The binder covers a surface made mostly of loops, where aromatic and other hydrophobic side chains lie among glycines and polar groups. That surface belongs to a C40 family peptidase from Mycobacteriales, and the sequence given here may be a single domain of it.

Target: MTRAAATVEPPPPPAPVQASAPPPEPTPAAGSPVGAAAVAAAKSQLGTPYVWGGAAPGGFDCSGLTSWAYRQAGLEIPRVAADQTVGRQVSYQELQPGDLVLWSGHAAMYAGDGMIIEAGSPVQMNPVRTENLGMTFRGFWRPTG

Starting minibinder, 63 residues: QKELEKLVKKLFKEMKKDMKEDDPDYAKSLKRPEDYAWQFKKWLIRNGLNKEEYMLTFMKLVQ

Here is the predicted structure of the unmutated complex.
Amino acid sequence: MTRAAATVEPPPPPAPVQASAPPPEPTPAAGSPVGAAAVAAAKSQLGTPYVWGGAAPGGFDCSGLTSWAYRQAGLEIPRVAADQTVGRQVSYQELQPGDLVLWSGHAAMYAGDGMIIEAGSPVQMNPVRTENLGMTFRGFWRPTG
Amino acid sequence: QKELEKLVKKLFKEMKKDMKEDDPDYAKSLKRPEDYAWQFKKWLIRNGLNKEEYMLTFMKLVQ
């Protein structure tokens, strides 16, 4: 099961005898003001329930949270996760706050410090990952370019 | 395996029916079965059907 995306590194591994068992943290960076504002908006919604089709405070689905958060930061991105591969694709090492972490059926936002924010059940923060329920990983995407 | 695949297909159809009734515009925006993977997982949990084999079988069927 060879992964093209893994010219670097993936997740989690978590463990075996490689130079580093867990994937290295992304390079620390402050990111753009728009990305930072999107993260702050998403964080303000921690604890909000998962609601199918939700895209506003009170209830979010995965891409509803990311699109709402970016709208608060002044940038429109598509509503559906499959369409959120916009802007510039970045590598794991380049991740900055606001970058989207996308799968064929899920969307999350990198919040810095190795963490993502996502509409799970509820909106919550988890360690960044590329494996997700066997879904196709679509990459890391920076909507601001 | 075959019976499990039939069950998972049935559950997925049931989930899609529920989703169309709850939010038809969002349901219309999801075009391929794999685009529903996160929603199917949440649906299985909500209905007390969160068995790992169901999601694994779903993911094999949509590839």

Every structure and outcome here is computed by a predictive model, and none is measured. Each mutant is made from the working design, meaning the best so far, and compared with it.

The starting design has no reliable pose, so its D35, in helix 3, has no contacts that can be assigned. What does D35S do?

The mutant underperforms in silico, and the start remains the working design. Serine removes a negative charge, but the pose is still uncertain, so contacts cannot explain the result.

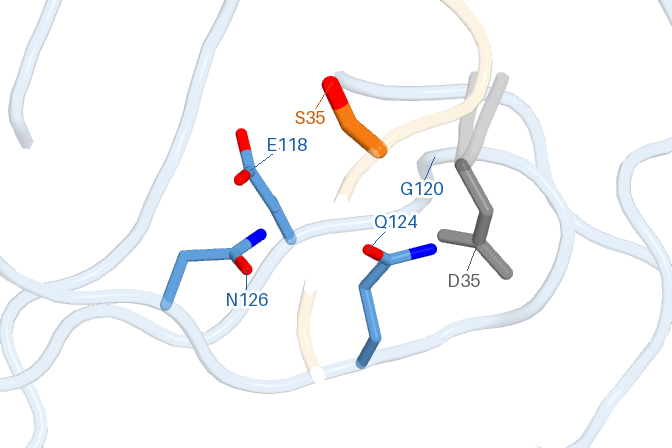
D35S near target E118, G120, Q124 and N126, with the old binder laid onto the new pose, the old side chain gray, the new one orange and target residues blue. Dashes in these pictures mark polar contacts in a single prediction; some don't hold up in repeat predictions, and the text doesn't count them.

Binder K42, also in helix 3, likewise has no dependable placement. What follows when K42E reverses its charge?

Predicted affinity rises sharply, and the mutant becomes the working design. The binder now has a confident pose, in which E42 rests against target Y50 and G120 and hydrogen-bonds to S121. A carboxylate can accept a hydrogen bond from serine, as lysine's ammonium group cannot, which may help fix the helix in place.

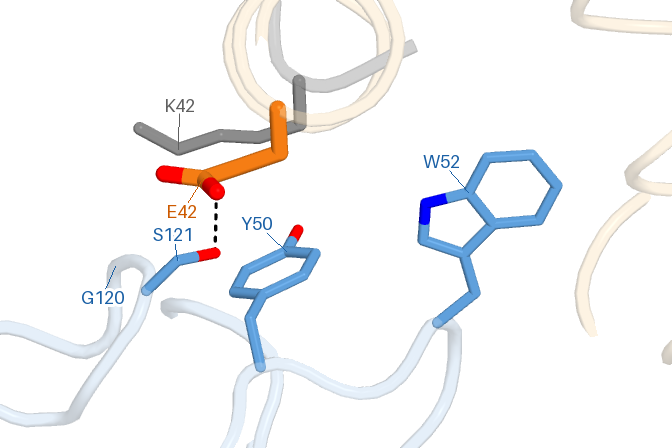
K42E with target Y50, W52, G120 and S121.

The binder's terminal Q63 hydrogen-bonds to target S104 and T136 and to the backbone of G134 and T136, while lying against M135. How does Q63L fare?

It is a far poorer predicted binder, so glutamine stays. Leucine only grazes target G134 and T136. Its side chain can neither donate nor accept hydrogen bonds, and the end of the chain probably loses its anchor.

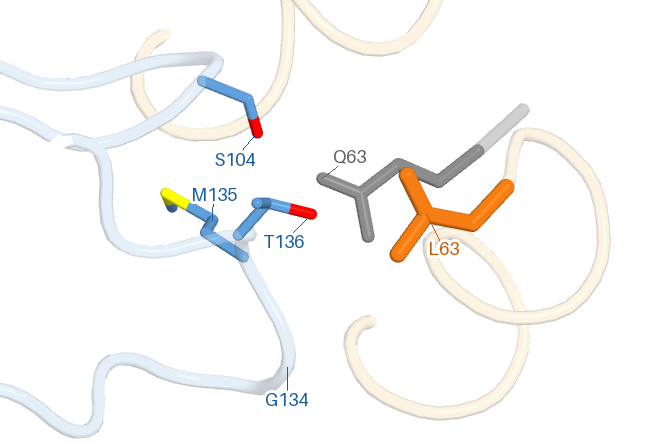
Q63L with target S104, G134, M135 and T136.

In helix 1, binder D22 makes only glancing contact with target W52. What is the effect of D22Q?

The modelled interaction gets stronger, and Q22 is carried forward. Its contact with W52 is just as faint, so the contacts offer no explanation. A neutral amide may be easier than a charge to accommodate beside an aromatic ring.

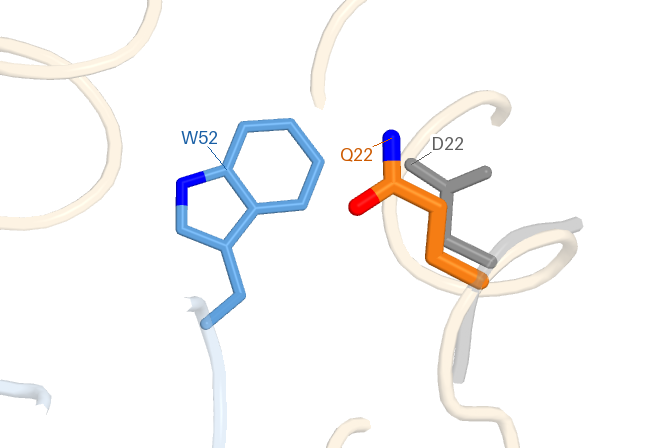
D22Q beside target W52.

Binder E42 lies against target Y50 and G120 and hydrogen-bonds to S121. What happens with E42D, which has the same charge on a shorter side chain?

Predicted affinity falls, and E42 is retained. Aspartate keeps the contacts with target Y50 and S121 and adds a hydrogen bond to W52, but leaves G120. Binder Y26 also loses target R79, and binder Q39 its bond to target Y50. Reach seems to matter as well as charge.

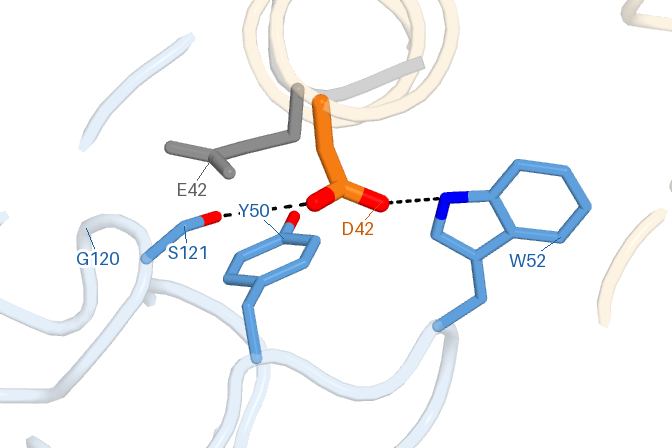
E42D with target Y50, W52, G120 and S121.

In helix 3, binder Q39 hydrogen-bonds to target Y50, which binder R46 just brushes; in helix 4, L56 sits against target L133. How do Q39P, R46Q and L56K perform together?

The combination underperforms in silico and is dropped. In a shifted pose, P39 meets target W52, Q46 hydrogen-bonds to the backbone of target Y50, and K56 has no lasting contact. Binder Y26 loses target G53, D61 and R79, while binder D23 bonds to the G53 backbone but nears the like-charged D61. Lost hydrophobic packing or repulsion could be responsible, though this mutant cannot single out a mutation.

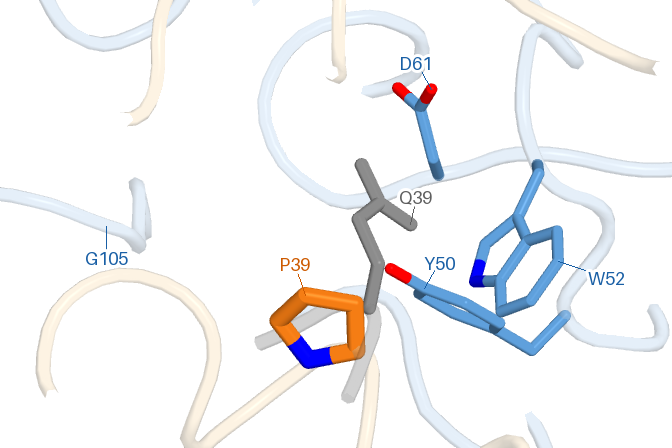
Q39P with target Y50, W52, D61 and G105.

Binder loop residue R32 skims target A82, E42 engages target Y50, G120 and S121, and Q63 bonds to target S104, G134 and T136. What comes of combining R32K, E42L and Q63M?

The modelled interaction gets much weaker, and none is kept. The pose moves, with K32 making no consistent contact, L42 still against target Y50 and G120, and M63 hardly reaching G134. The missing hydrogen bonds at binder positions 42 and 63 are plausible causes, but their shares cannot be separated here.

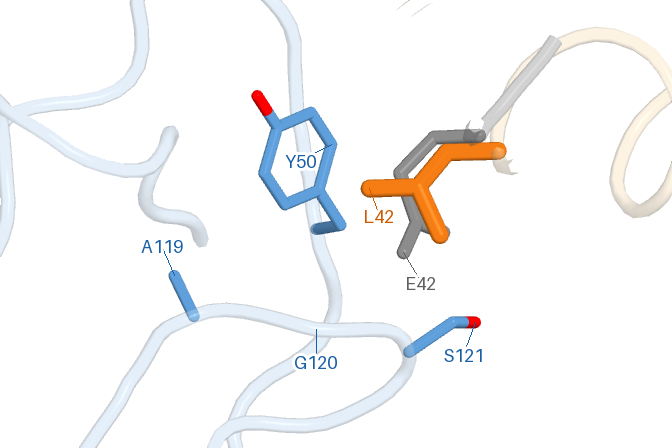
E42L with target Y50, A119, G120 and S121.

Binder W38, in helix 3, nestles among target Y50, C62, H106 and E118, hydrogen-bonds to the A119 backbone, and pairs backbone to backbone with G105. With R32 near target A82 and Q63 bonded as before, what do R32F, W38Y and Q63Y do?

Predicted affinity falls steeply, leaving the working design unchanged. F32 finds no stable partner in the altered pose. Y38 keeps the bond to target A119 and lies against H106, L133 and M135, while Y63 bonds to the target backbone at G134 and M135 but loses S104 and T136. Disturbing both sites together probably costs more than the new contacts return.

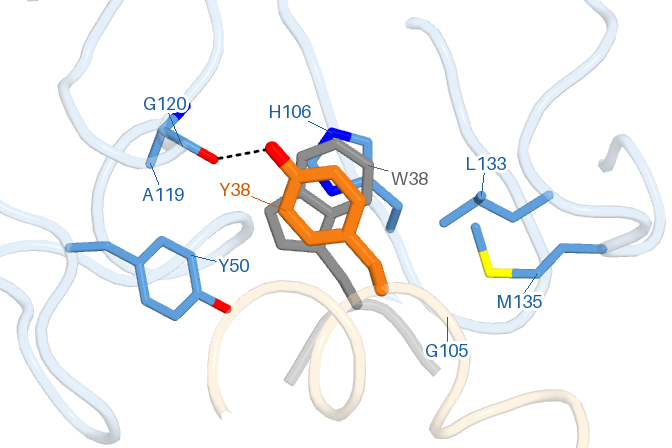
W38Y with target Y50, G105, H106, A119, G120, L133 and M135.

What about E42L alone, replacing the binder glutamate that touches target Y50 and G120 and bonds to S121?

This is a much poorer predicted binder, and it is set aside. Leucine preserves the packing but not the hydrogen bond, and binder W38 gains target G120 while losing its backbone bond to G105. Binder Y26 and L56 lose target W52 and L133, respectively. Since aspartate keeps the S121 bond and suffers less, that polar link appears important.

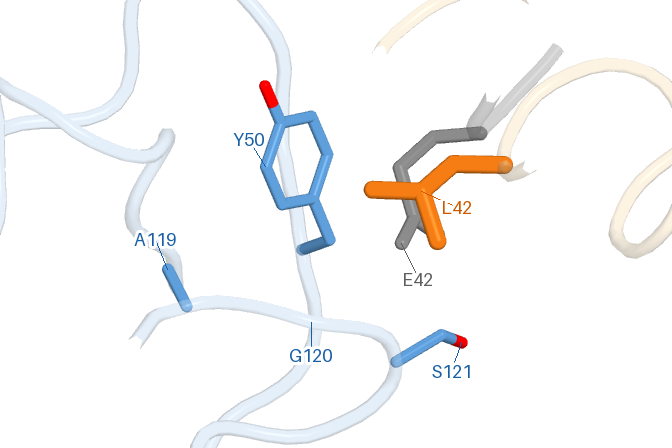
E42L with target Y50, A119, G120 and S121.

Binder W38 occupies the site formed by target Y50, C62, H106 and E118, with bonds to G105 and A119. How does W38D compare?

The modelled interaction weakens, so tryptophan remains. D38 touches target Y50, C62 and H106, hydrogen-bonds to Y50, H106 and the C62 backbone, and keeps the G105 pairing. These polar contacts may partly offset the loss of the large ring and its bond to target A119.

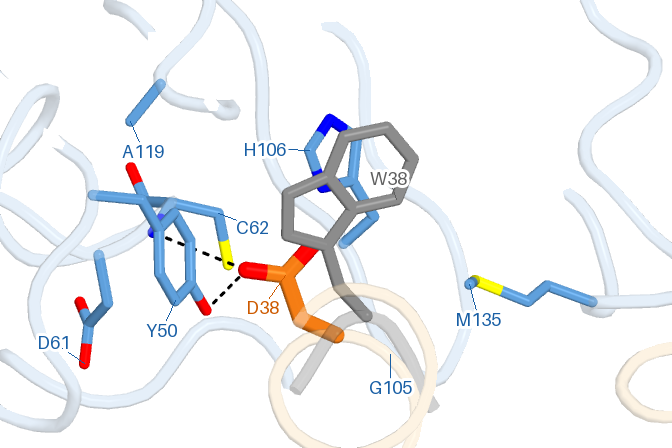
W38D with target Y50, D61, C62, G105, H106, A119 and M135.

Next door in helix 3, binder A37 fits against target G105 and M135. What does A37Q bring?

The mutant underperforms badly in silico and is not kept. Q37 contacts target L133 and M135 and bonds to their backbones, but binder Y26 loses target W52, G53 and D61. The longer side chain probably disturbs a close fit, so new hydrogen bonds in one place come at a cost elsewhere.

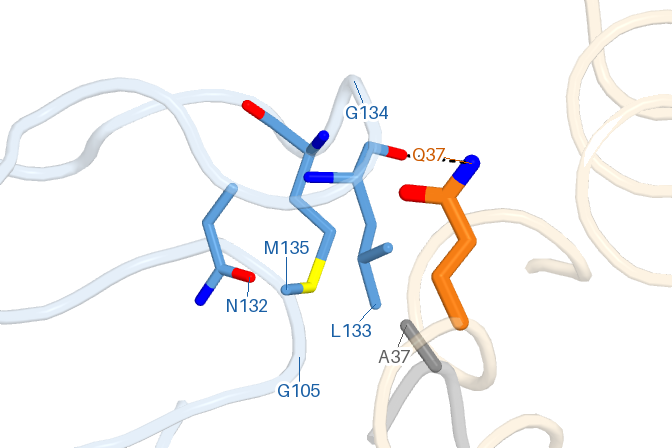
A37Q with target G105, N132, L133, G134 and M135.

Binder M55, in helix 4, leans on target L133. What is the result of M55V?

Predicted affinity drops, and methionine stays. Valine still touches L133, so the contacts do not account for the difference. Its shorter, beta-branched side chain may fit less snugly or suit the helix less well.

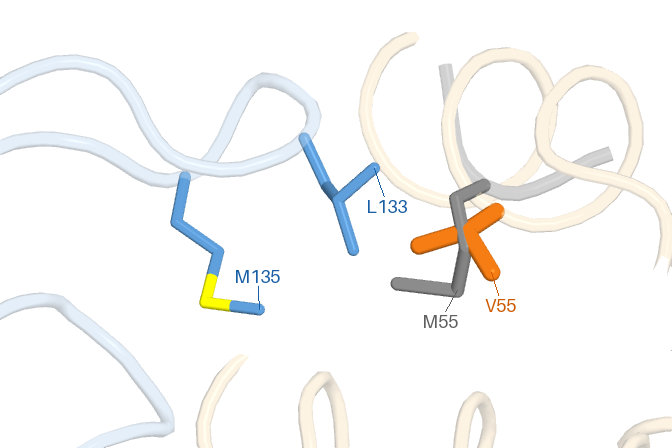
M55V with target L133 and M135.

How does W38Y fare by itself, replacing the binder tryptophan that lies among target Y50, C62, H106 and E118?

The modelled interaction becomes far weaker, and W38 is retained. Tyrosine again bonds to the target's A119 backbone and touches H106, L133 and M135, giving up Y50, C62, E118 and the G105 pairing. Aspartate, which holds on to target Y50, C62 and G105, costs less, suggesting that placement matters more here than simply being aromatic.

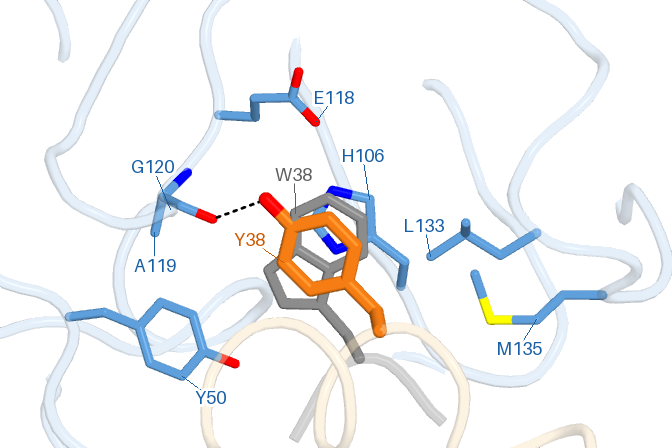
W38Y with target Y50, H106, E118, A119, G120, L133 and M135.

Binder Q39 hydrogen-bonds to target Y50. What does Q39P do without accompanying mutations?

It outperforms the working design in silico and takes its place. The P39 backbone hydrogen-bonds to target W52, although binder Y26 loses its bond to target D61 and its contact with R79. Engaging W52 may outweigh those losses. The earlier setback with Q39P therefore probably involves R46Q, L56K or their interplay with proline.

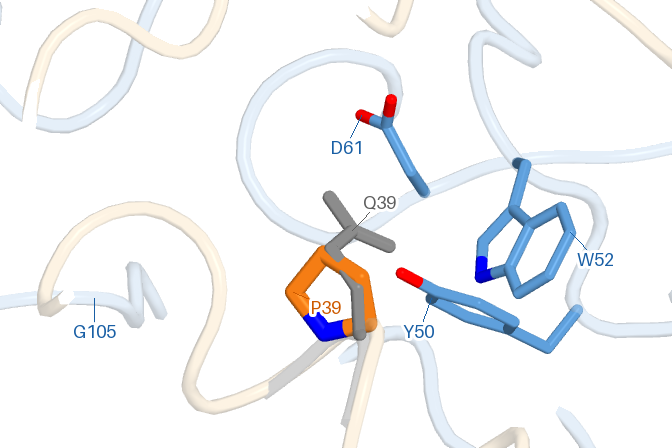
Q39P with target Y50, W52, D61 and G105.

The binder's E52, in helix 4, rests on target L133. Does the charge reversal E52K matter?

Predicted affinity is essentially unchanged, and glutamate stays. Lysine rests on L133 too. Both side chains have a hydrocarbon stem, which may be all this contact uses.

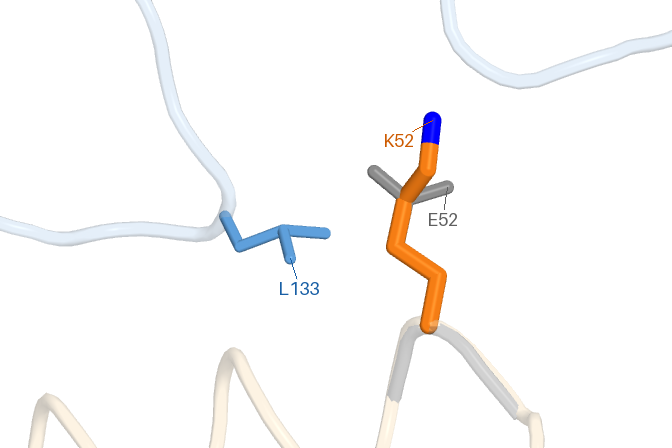
E52K beside target L133.

The binder's N50 lies in a loop and has no persistent contact with the target. What happens with N50F?

The mutant performs about equally in silico and is not adopted. F50 just grazes target L133, while binder A37 loses touch with target G105. So light a contact probably buries little hydrophobic surface.

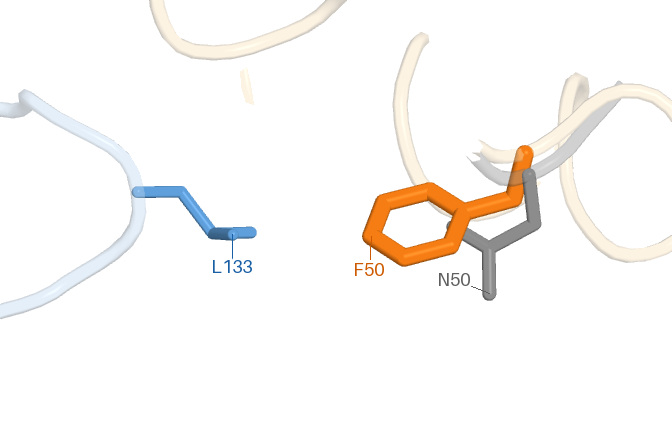
N50F beside target L133.

Binder D18, in helix 1, presses against target W52, loop residue D23 brushes target W52 and G53, and N50 has no regular partner. How do D18A, D23A and N50F fare together?

They give a better predicted binder, and all enter the working design. A18 still lies against target W52, A23 touches it lightly, and F50 now settles onto target L133. Because N50F alone is neutral, removing acidic groups near target W52 and D61 is a plausible explanation. Neither alanine is tested alone, however, and F50 may contribute in their company.

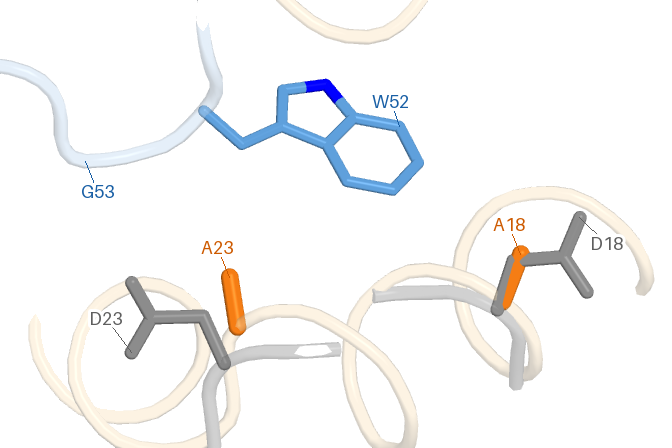
D18A and D23A with target W52 and G53.

Binder P39 bonds through its backbone to target W52. What does P39N change?

The modelled interaction is about as strong as before, and proline stays. N39 hydrogen-bonds to target Y50 and lies against both Y50 and W52, while binder A23 closes in on W52. Proline's rigidity thus seems dispensable; what it shares with asparagine, and glutamine lacks, is contact with target W52.

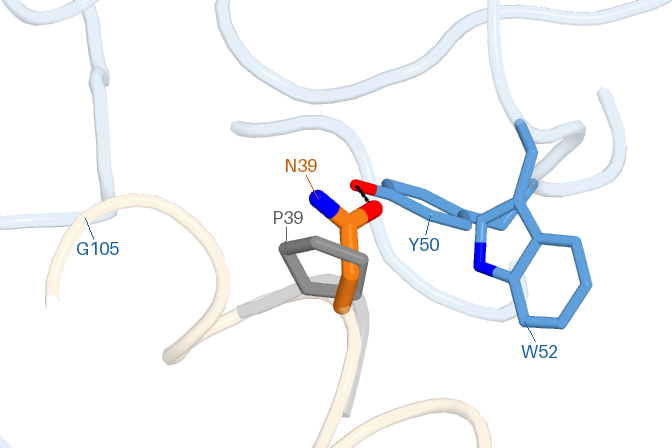
P39N with target Y50, W52 and G105.

The best design overall carries D18A, D22Q, D23A, Q39P, K42E and N50F. It is a far better predicted binder than the start, with a confidently modelled interface.

Final design: QKELEKLVKKLFKEMKKAMKEQAPDYAKSLKRPEDYAWPFKEWLIRNGLFKEEYMLTFMKLVQ

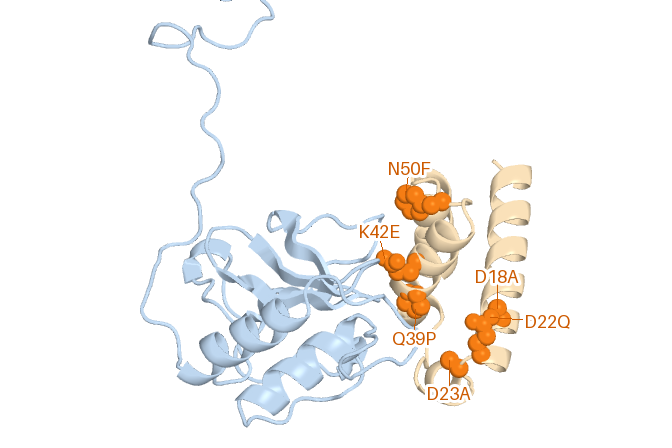
The whole final complex, with the target pale blue, the binder pale orange and side chains that differ from the start as orange spheres.

The predictions favor an interface centered on binder helix 3. Position 37 does better with a small alanine against target M135. Position 38 prefers tryptophan, which meets target Y50, H106, E118 and M135 and bonds to the backbone at G105 and A119. Position 39 takes proline or asparagine facing target W52, and position 42 prefers glutamate, long enough to touch target G120 while bonding to S121. At the binder's end, Q63 supplies an amide for target S104, G134 and T136.

Around these anchors, the predictions favor mostly uncharged, hydrophobic cover. Binder M15, A18, M19, Q22, Y26 and W43 surround target W52, while binder K41, F50, M55 and L56 meet target L133, and binder M59 covers target G134 and M135. They argue against swapping the polar groups at binder positions 42 and 63 for hydrophobic ones, enlarging A37, shortening E42 or M55, replacing W38 even with tyrosine, and, more tentatively, crowding acidic side chains around target W52.